Client: My target is a DUF1905 domain-containing protein from Actinomycetota, and my binder is an antibody Fv, numbered sequentially along each chain.

Target: MWPLRARTGEGSTAVDVTGEIVHWRGPSPFHFVRLPDELAAEVAEVSRDVTYGWGMVPVDAALGATRWTTSLFPKNGGYLLPVKDVVRRTEGVDVGDVVTVSMEIRVRR

Starting Fv: VH: QVQLQESGPGLVKPSQTLSLTCSFSGFSLDDDGHGVGWIRQPSGKGLEWLAHIFWFGMANYNPSLKSRLTISKDTSKNQVSLKITSVTAADTAVYFCAHDNLYDPELTYWGQGTLVTVSS VL: DIQMTQSTSSLSASVGDRVTITCRASQSIYKILNWYQQKPGKAVKLLIYYASNLKSGVPSRFSGSGSGTDYTLTISSLQQEDFATYFCQQGHSKSGTFGQGTKLEIK

Folding the sequences together gives this model.
Amino acid sequence: MWPLRARTGEGSTAVDVTGEIVHWRGPSPFHFVRLPDELAAEVAEVSRDVTYGWGMVPVDAALGATRWTTSLFPKNGGYLLPVKDVVRRTEGVDVGDVVTVSMEIRVRR
Amino acid sequence: QVQLQESGPGLVKPSQTLSLTCSFSGFSLDDDGHGVGWIRQPSGKGLEWLAHIFWFGMANYNPSLKSRLTISKDTSKNQVSLKITSVTAADTAVYFCAHDNLYDPELTYWGQGTLVTVSS
Amino acid sequence: DIQMTQSTSSLSASVGDRVTITCRASQSIYKILNWYQQKPGKAVKLLIYYASNLKSGVPSRFSGSGSGTDYTLTISSLQQEDFATYFCQQGHSKSGTFGQGTKLEIK
Repeated sequence: MWPLRARTGEGSTAVDVTGEIVHWRGPSPFHFVRLPDELAAEVAEVSRDVTYGWGMVPVDAALGATRWTTSLFPKNGGYLLPVKDVVRRTEGVDVGDVVTVSMEIRVRR
Repeated sequence: QVQLQESGPGLVKPSQTLSLTCSFSGFSLDDDGHGVGWIRQPSGKGLEWLAHIFWFGMANYNPSLKSRLTISKDTSKNQVSLKITSVTAADTAVYFCAHDNLYDPELTYWGQGTLVTVSS
Repeated sequence: DIQMTQSTSSLSASVGDRVTITCRASQSIYKILNWYQQKPGKAVKLLIYYASNLKSGVPSRFSGSGSGTDYTLTISSLQQEDFATYFCQQGHSKSGTFGQGTKLEIK
């Protein structure tokens, strides 16, 4: 198994996150893709080296032709990848669609 | 210039729900990295962190109070709200909202605070 | 969760004194620590972020240091306007906990 630290250390590379777009229905609703458990464990291993705080892991994300910046949000032993409304509209995806998001962890300056 | 102003009821009776609003300017809470939190301070005591909401809408809560707290944002109005249910005299405090940015901690600003008294 | 302890609740000092205020975390916080100044009736001001970085506009007599679990705020030559309450906050965990505060009073 290739650790995420090796992918992000010397020559940062994008990692694919495949999952269903989910709608969190709280007081401030938002859309996200949950990281698979194995990738989430790799992220957790590197998180203190790259986090700016709150356990958040900053990423550059891409879906189709659209790029955005965000951070992975730790939740219930895993991570959520937020998908902005403009990204969903531009790429024509919505709740229940399975998408592949390319993400690249940003190194703390 | 980032500015934040708290507003609230001043006086609340025990068992009621306390509602607070943070109105802000100088940033958009839809832009990456920004967040708004709530902190309170009982008279003569220290600061207690309550809740924090991120630009993408997810929030963290003080675990000792989580069952009573709800934080939400309305980005179109540049507002963040906090509700505290079932208040008691222990909830009497000055309530502050504060802005932060995950990637640039120098962008941290507090409001002046608003006093809320819970009186039977 | 991460507990932040400021062991001194109040400190008496005179104008011109060098003052050191300490803050200890219950676990490593990797320098994700802020120092704030609070005066009655005024907005709380950020002084120091990431343990040692001075916020723009804060006088150079303020400095911060530390790593791991132990952090300090130093005022090199105390001025009249520096009498206030100072507190630390960790930003490493999801809860952002504060120290209890240290009140700096005129001797």

What is the site like?

Consultant: It spans strands and loops rich in hydrophobic side chains, including Phe30, Tyr52, Trp54, Met56 and Phe73, with arginines alongside. I label every binder residue VH or VL; unlabelled residues are the target's. All structures and binding changes here are computed predictions, not experimental observations.

Client: What does VL G91I do?

Consultant: Predicted binding is much stronger, making this mutant the running best. In CDR-L3, VL Gly91 offers Trp54 only a backbone hydrogen bond. Isoleucine keeps that bond and adds a side chain against the tryptophan, probably burying more hydrophobic surface.

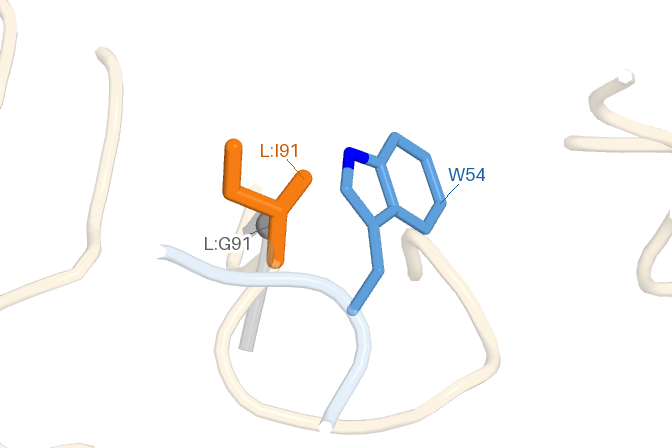
VL G91I beside target Trp54, with the old side chain gray, the new one orange and target residues blue. Throughout, dashed lines are the polar contacts of just the one model drawn; the text follows the consensus of the predictions, so the two can differ.

Client: And VH G35I with VL I32E?

Consultant: The modelled interaction gets stronger, and both swaps carry forward. VH Ile35 in CDR-H1 reaches Trp54, where glycine has no steady contact. VL Ile32 rests against Thr51 and Gly53, which glutamate only grazes. Added packing around Trp54 may explain the gain, but neither swap is isolated.

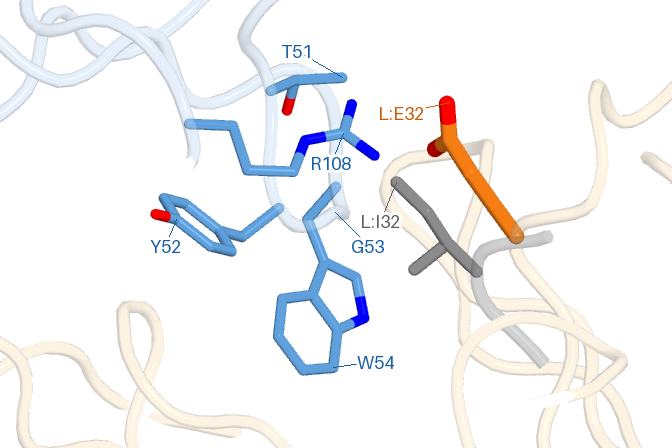
VL I32E near target Thr51, Gly53 and Trp54.

Client: What about VH Y103A with VL H92L?

Consultant: This mutant is predicted to bind far worse. VH Tyr103 in CDR-H3 lies against Tyr52, Pro58 and Arg106 and hydrogen-bonds to Ser71 and Arg106, while VL His92 only brushes the target. Alanine lacks both ring and hydroxyl, but the mutant cannot be placed reliably, so its contacts are unknown.

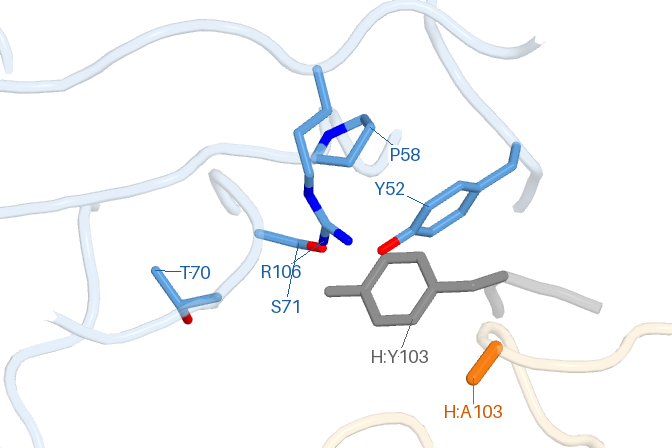
VH Y103A with target Tyr52, Pro58, Ser71 and Arg106.

Client: How do VH I35A and VH L102I fare together?

Consultant: Predicted binding is much weaker. VH Ala35 loses the isoleucine's contact with Trp54. VH Ile102 retains the leucine's contacts with Trp54 and Met56 but loses Tyr52. The shorter side chain, the shifted branch or both could loosen the fit.

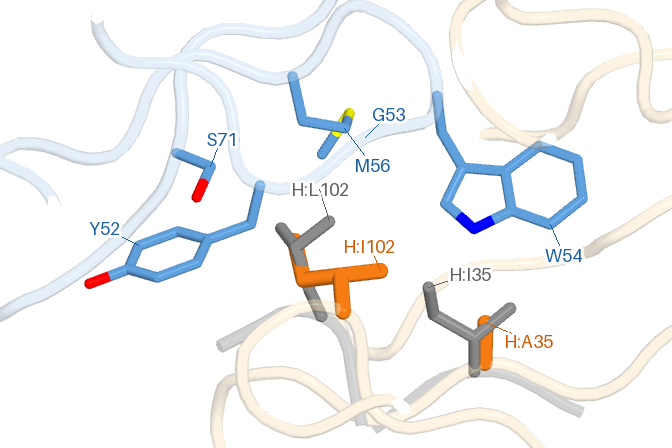
VH L102I and VH I35A around target Tyr52, Trp54 and Met56.

Client: And VH M58L?

Consultant: The modelled interaction gets much weaker. VH Met58 in CDR-H2 touches Trp24, Phe30 and Phe73; leucine reaches only the phenylalanines, and VH Trp55 also loses Met56. Methionine's length and flexibility seem to suit this aromatic cluster.

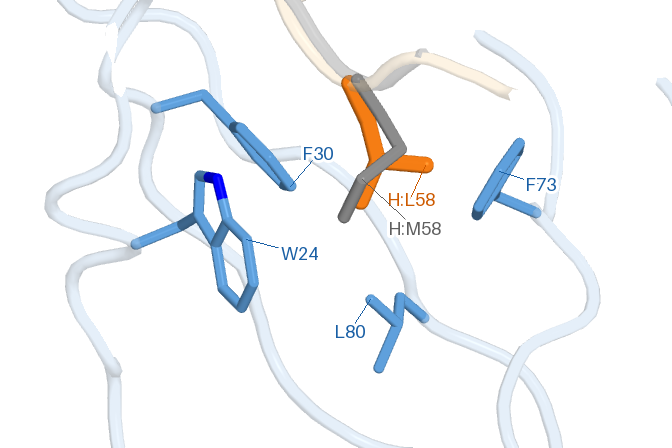
VH M58L among target Trp24, Phe30 and Phe73.

Client: What happens with VH Y103E plus VL K94S?

Consultant: The pair is predicted to bind worse. Glutamate forms salt bridges with Arg106 and Arg108 but gives up the tyrosine's packing and its bond to Ser71. VL Lys94 and its serine replacement both merely skim the target. The new charge pairs apparently do not cover the losses.

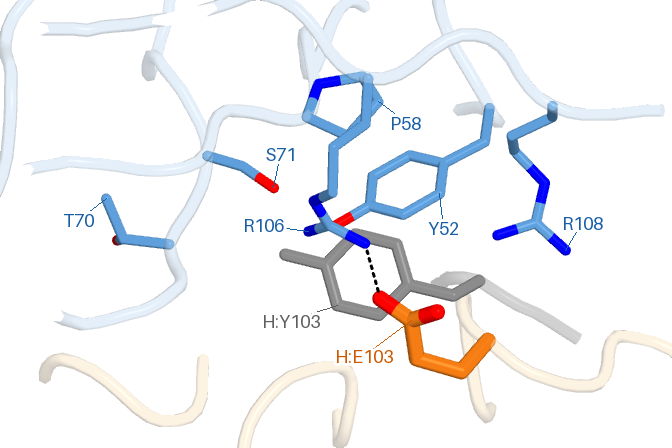
VH Y103E with target Tyr52, Ser71, Arg106 and Arg108.

Client: And VH F56L with VL Y50Q?

Consultant: Predicted binding is far weaker. VH Leu56 keeps the phenylalanine's contacts with Phe30, Phe73 and Pro82 but misses Met56. VL Tyr50 leans on Arg108 and hydrogen-bonds to it, whereas glutamine hardly reaches it. Either lost ring could matter.

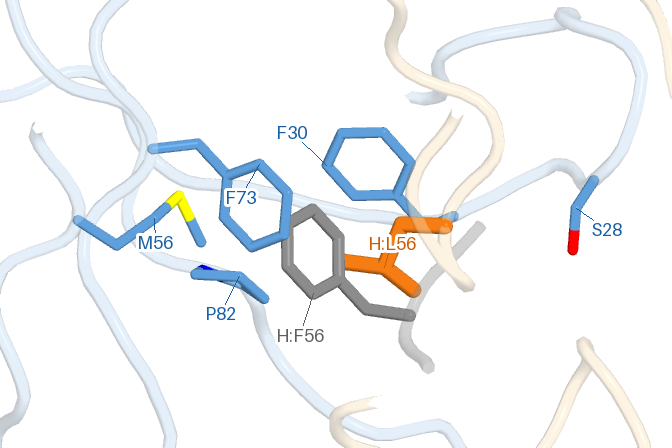
VH F56L among target Phe30, Met56, Phe73 and Pro82.

Client: What does VH Y103E do alone?

Consultant: It is predicted to bind much worse. Glutamate hydrogen-bonds to Tyr52 and pairs with Arg106, but the ring's packing and the Ser71 bond disappear. The loss is larger than with VL K94S present, hinting that the serine softens it, though the contacts do not show how.

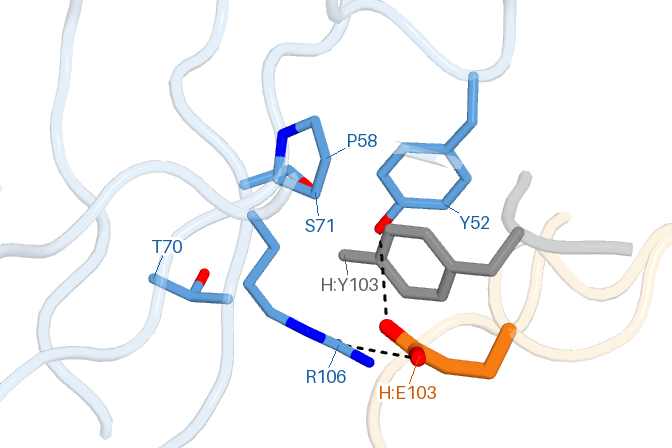
VH Y103E beside target Tyr52, Pro58, Ser71 and Arg106.

Client: How about VH D100F?

Consultant: Predicted binding is stronger, and the swap joins the running best. Both aspartate and phenylalanine contact Trp54 from CDR-H3. The partner stays the same, so the gain plausibly comes from chemistry: an aromatic ring suits tryptophan better than a charged group that prefers water.

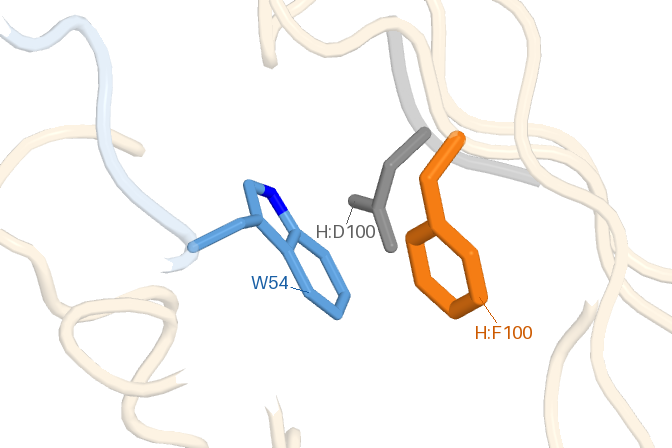
VH D100F beside target Trp54.

Client: And VH L102R?

Consultant: That mutant is predicted to bind far worse. VH Leu102 sits against Trp54 and Met56, and the arginine version yields no dependable structure. A long, charged side chain probably fits this hydrophobic spot poorly, but there are no new contacts to check that against.

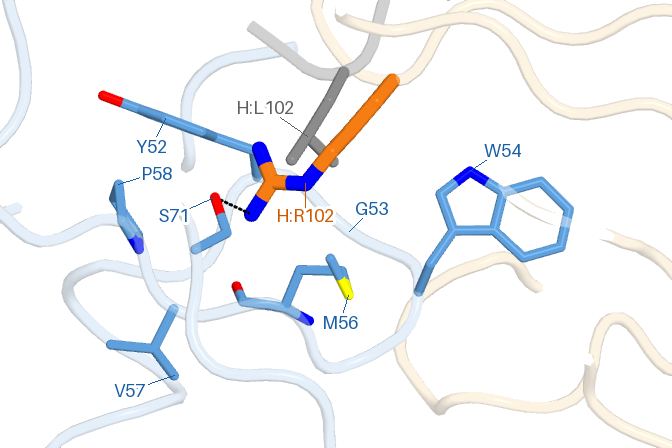
VH L102R with target Tyr52, Trp54, Met56 and Pro58.

Client: What comes of VL H92Y?

Consultant: The modelled interaction gets much weaker. Tyrosine preserves the histidine's backbone hydrogen bonds to Trp54 and Gly55 and adds contacts with Arg48 and Thr51, while VH Asp32 slips off Thr70. These changes do not explain so large a loss; touching more of the target need not help.

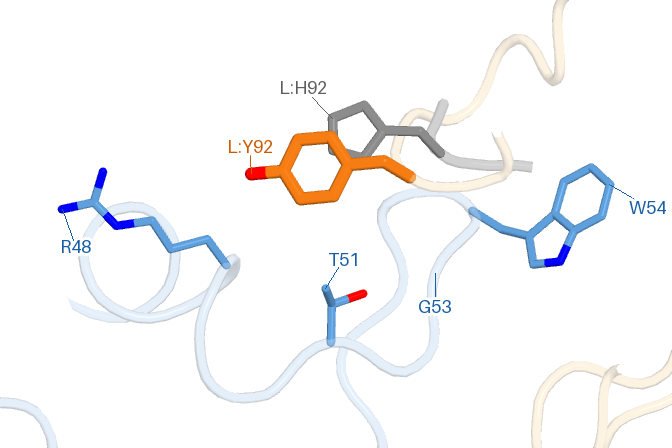
VL H92Y near target Arg48, Thr51 and Trp54.

Client: And VH D104E with VL Y50I?

Consultant: Predicted binding is about the same, so the running best stands. Neither acid at VH position 104 makes a lasting target contact. VL Tyr50 hydrogen-bonds to the Tyr52 backbone, while isoleucine only grazes that residue, suggesting the bond is dispensable in this pairing.

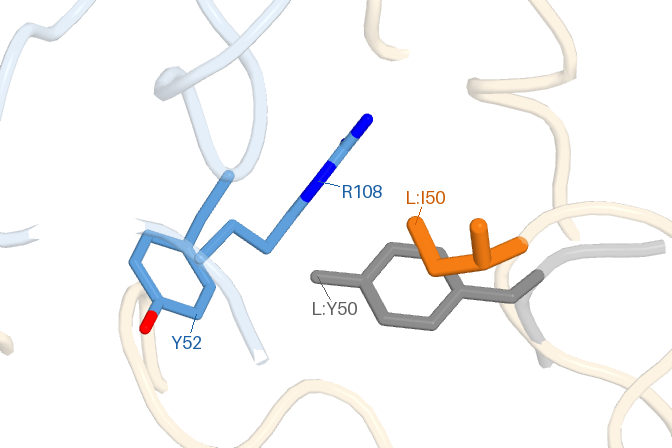
VL Y50I near target Tyr52 and Arg108.

Client: What about VH Y103E now that VH Phe100 is in place?

Consultant: Again, predicted binding is much weaker. The tyrosine's contacts with Tyr52, Pro58 and Ser71 give way to glancing ones with Tyr52 and Arg108. The preference for tyrosine holds in both backgrounds.

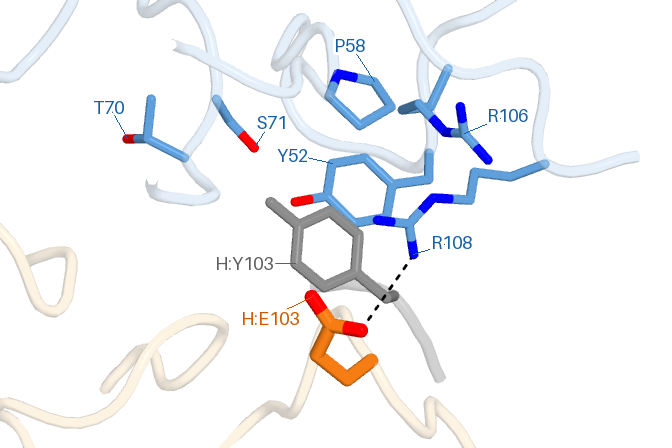
VH Y103E with target Tyr52, Pro58, Ser71 and Arg108.

Client: How does VH I35V with VH G57Y fare?

Consultant: It is predicted to bind much worse. Valine, a carbon smaller than isoleucine, scarcely reaches Trp54. VH Tyr57 presses on Ser28, which glycine only brushes, but framework residues VH Ser72 and VH Lys73 lose their hold on Pro27 and Ser28. The added bulk may displace that loop, though either swap could be responsible.

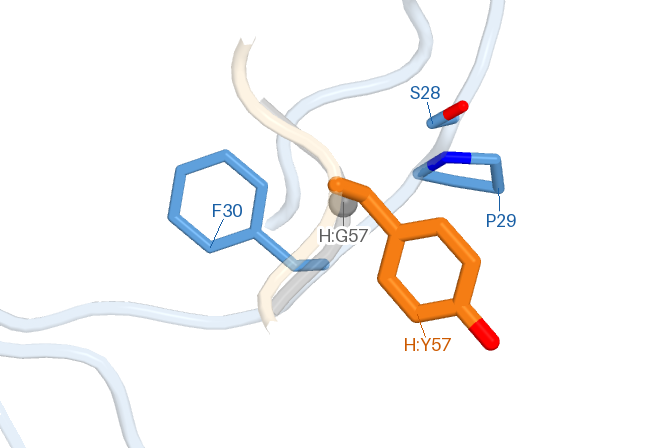
VH G57Y beside target Ser28, Pro29 and Phe30.

Client: And VH N60L?

Consultant: The modelled interaction gets stronger, and this becomes the running best. VH Asn60 in CDR-H2 makes only marginal contact with Phe73 in this background, whereas leucine settles against it. A nonpolar side chain likely suits the ring better. VH Asp32 also gains a hydrogen bond to the Thr70 backbone.

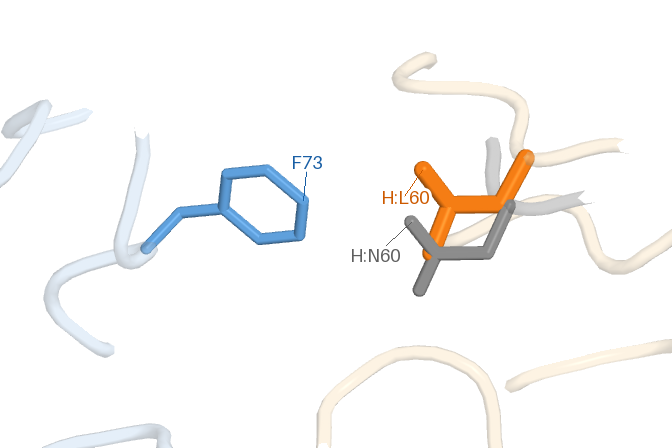
VH N60L beside target Phe73.

Client: What about VH I35G with VH M58G?

Consultant: Predicted binding is far weaker. VH Gly35 loses Trp54, while VH Gly58 loses Trp24 and retains only faint contact with Phe30 and Phe73. Removing both side chains probably leaves gaps at two aromatic patches, though their shares cannot be separated.

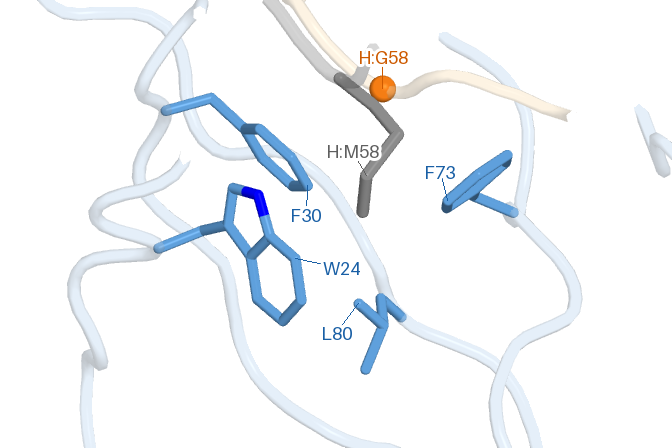
VH M58G among target Trp24, Phe30 and Phe73.

Client: Which design ranks best overall?

Consultant: The one carrying VH G35I, D100F and N60L with VL I32E and G91I. It is predicted to bind far better than the start, and its modelled interface is a confident one.

Its sequence: VH: QVQLQESGPGLVKPSQTLSLTCSFSGFSLDDDGHIVGWIRQPSGKGLEWLAHIFWFGMALYNPSLKSRLTISKDTSKNQVSLKITSVTAADTAVYFCAHFNLYDPELTYWGQGTLVTVSS VL: DIQMTQSTSSLSASVGDRVTITCRASQSIYKELNWYQQKPGKAVKLLIYYASNLKSGVPSRFSGSGSGTDYTLTISSLQQEDFATYFCQQIHSKSGTFGQGTKLEIK

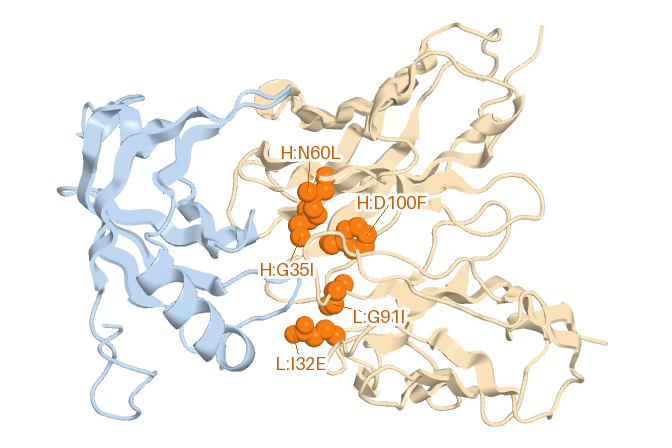
The whole final complex, with the target pale blue, the binder pale orange and side chains that differ from the start as orange spheres.

Client: So what does this target want from a binder?

Consultant: The predictions favor enclosing Trp54 with hydrophobic side chains: VH Ile35, VH Phe100, VH Leu102 and VL Ile91, supported by backbone hydrogen bonds from CDR-L3. Around Phe73, they favor aromatic VH Phe56, long and flexible VH Met58, and nonpolar VH Leu60. At VH position 103 they prefer tyrosine, which combines packing against Tyr52 and Pro58 with hydrogen bonds to Ser71 and Arg106.

They disfavor arginine at VH position 102, glutamate at VH position 103 despite the nearby arginines, leucine at VH position 58 and tyrosine at VL position 92. Shrinking VH Ile35 or VH Phe56, or enlarging VH Gly57, also looks risky, although that evidence comes only from paired swaps.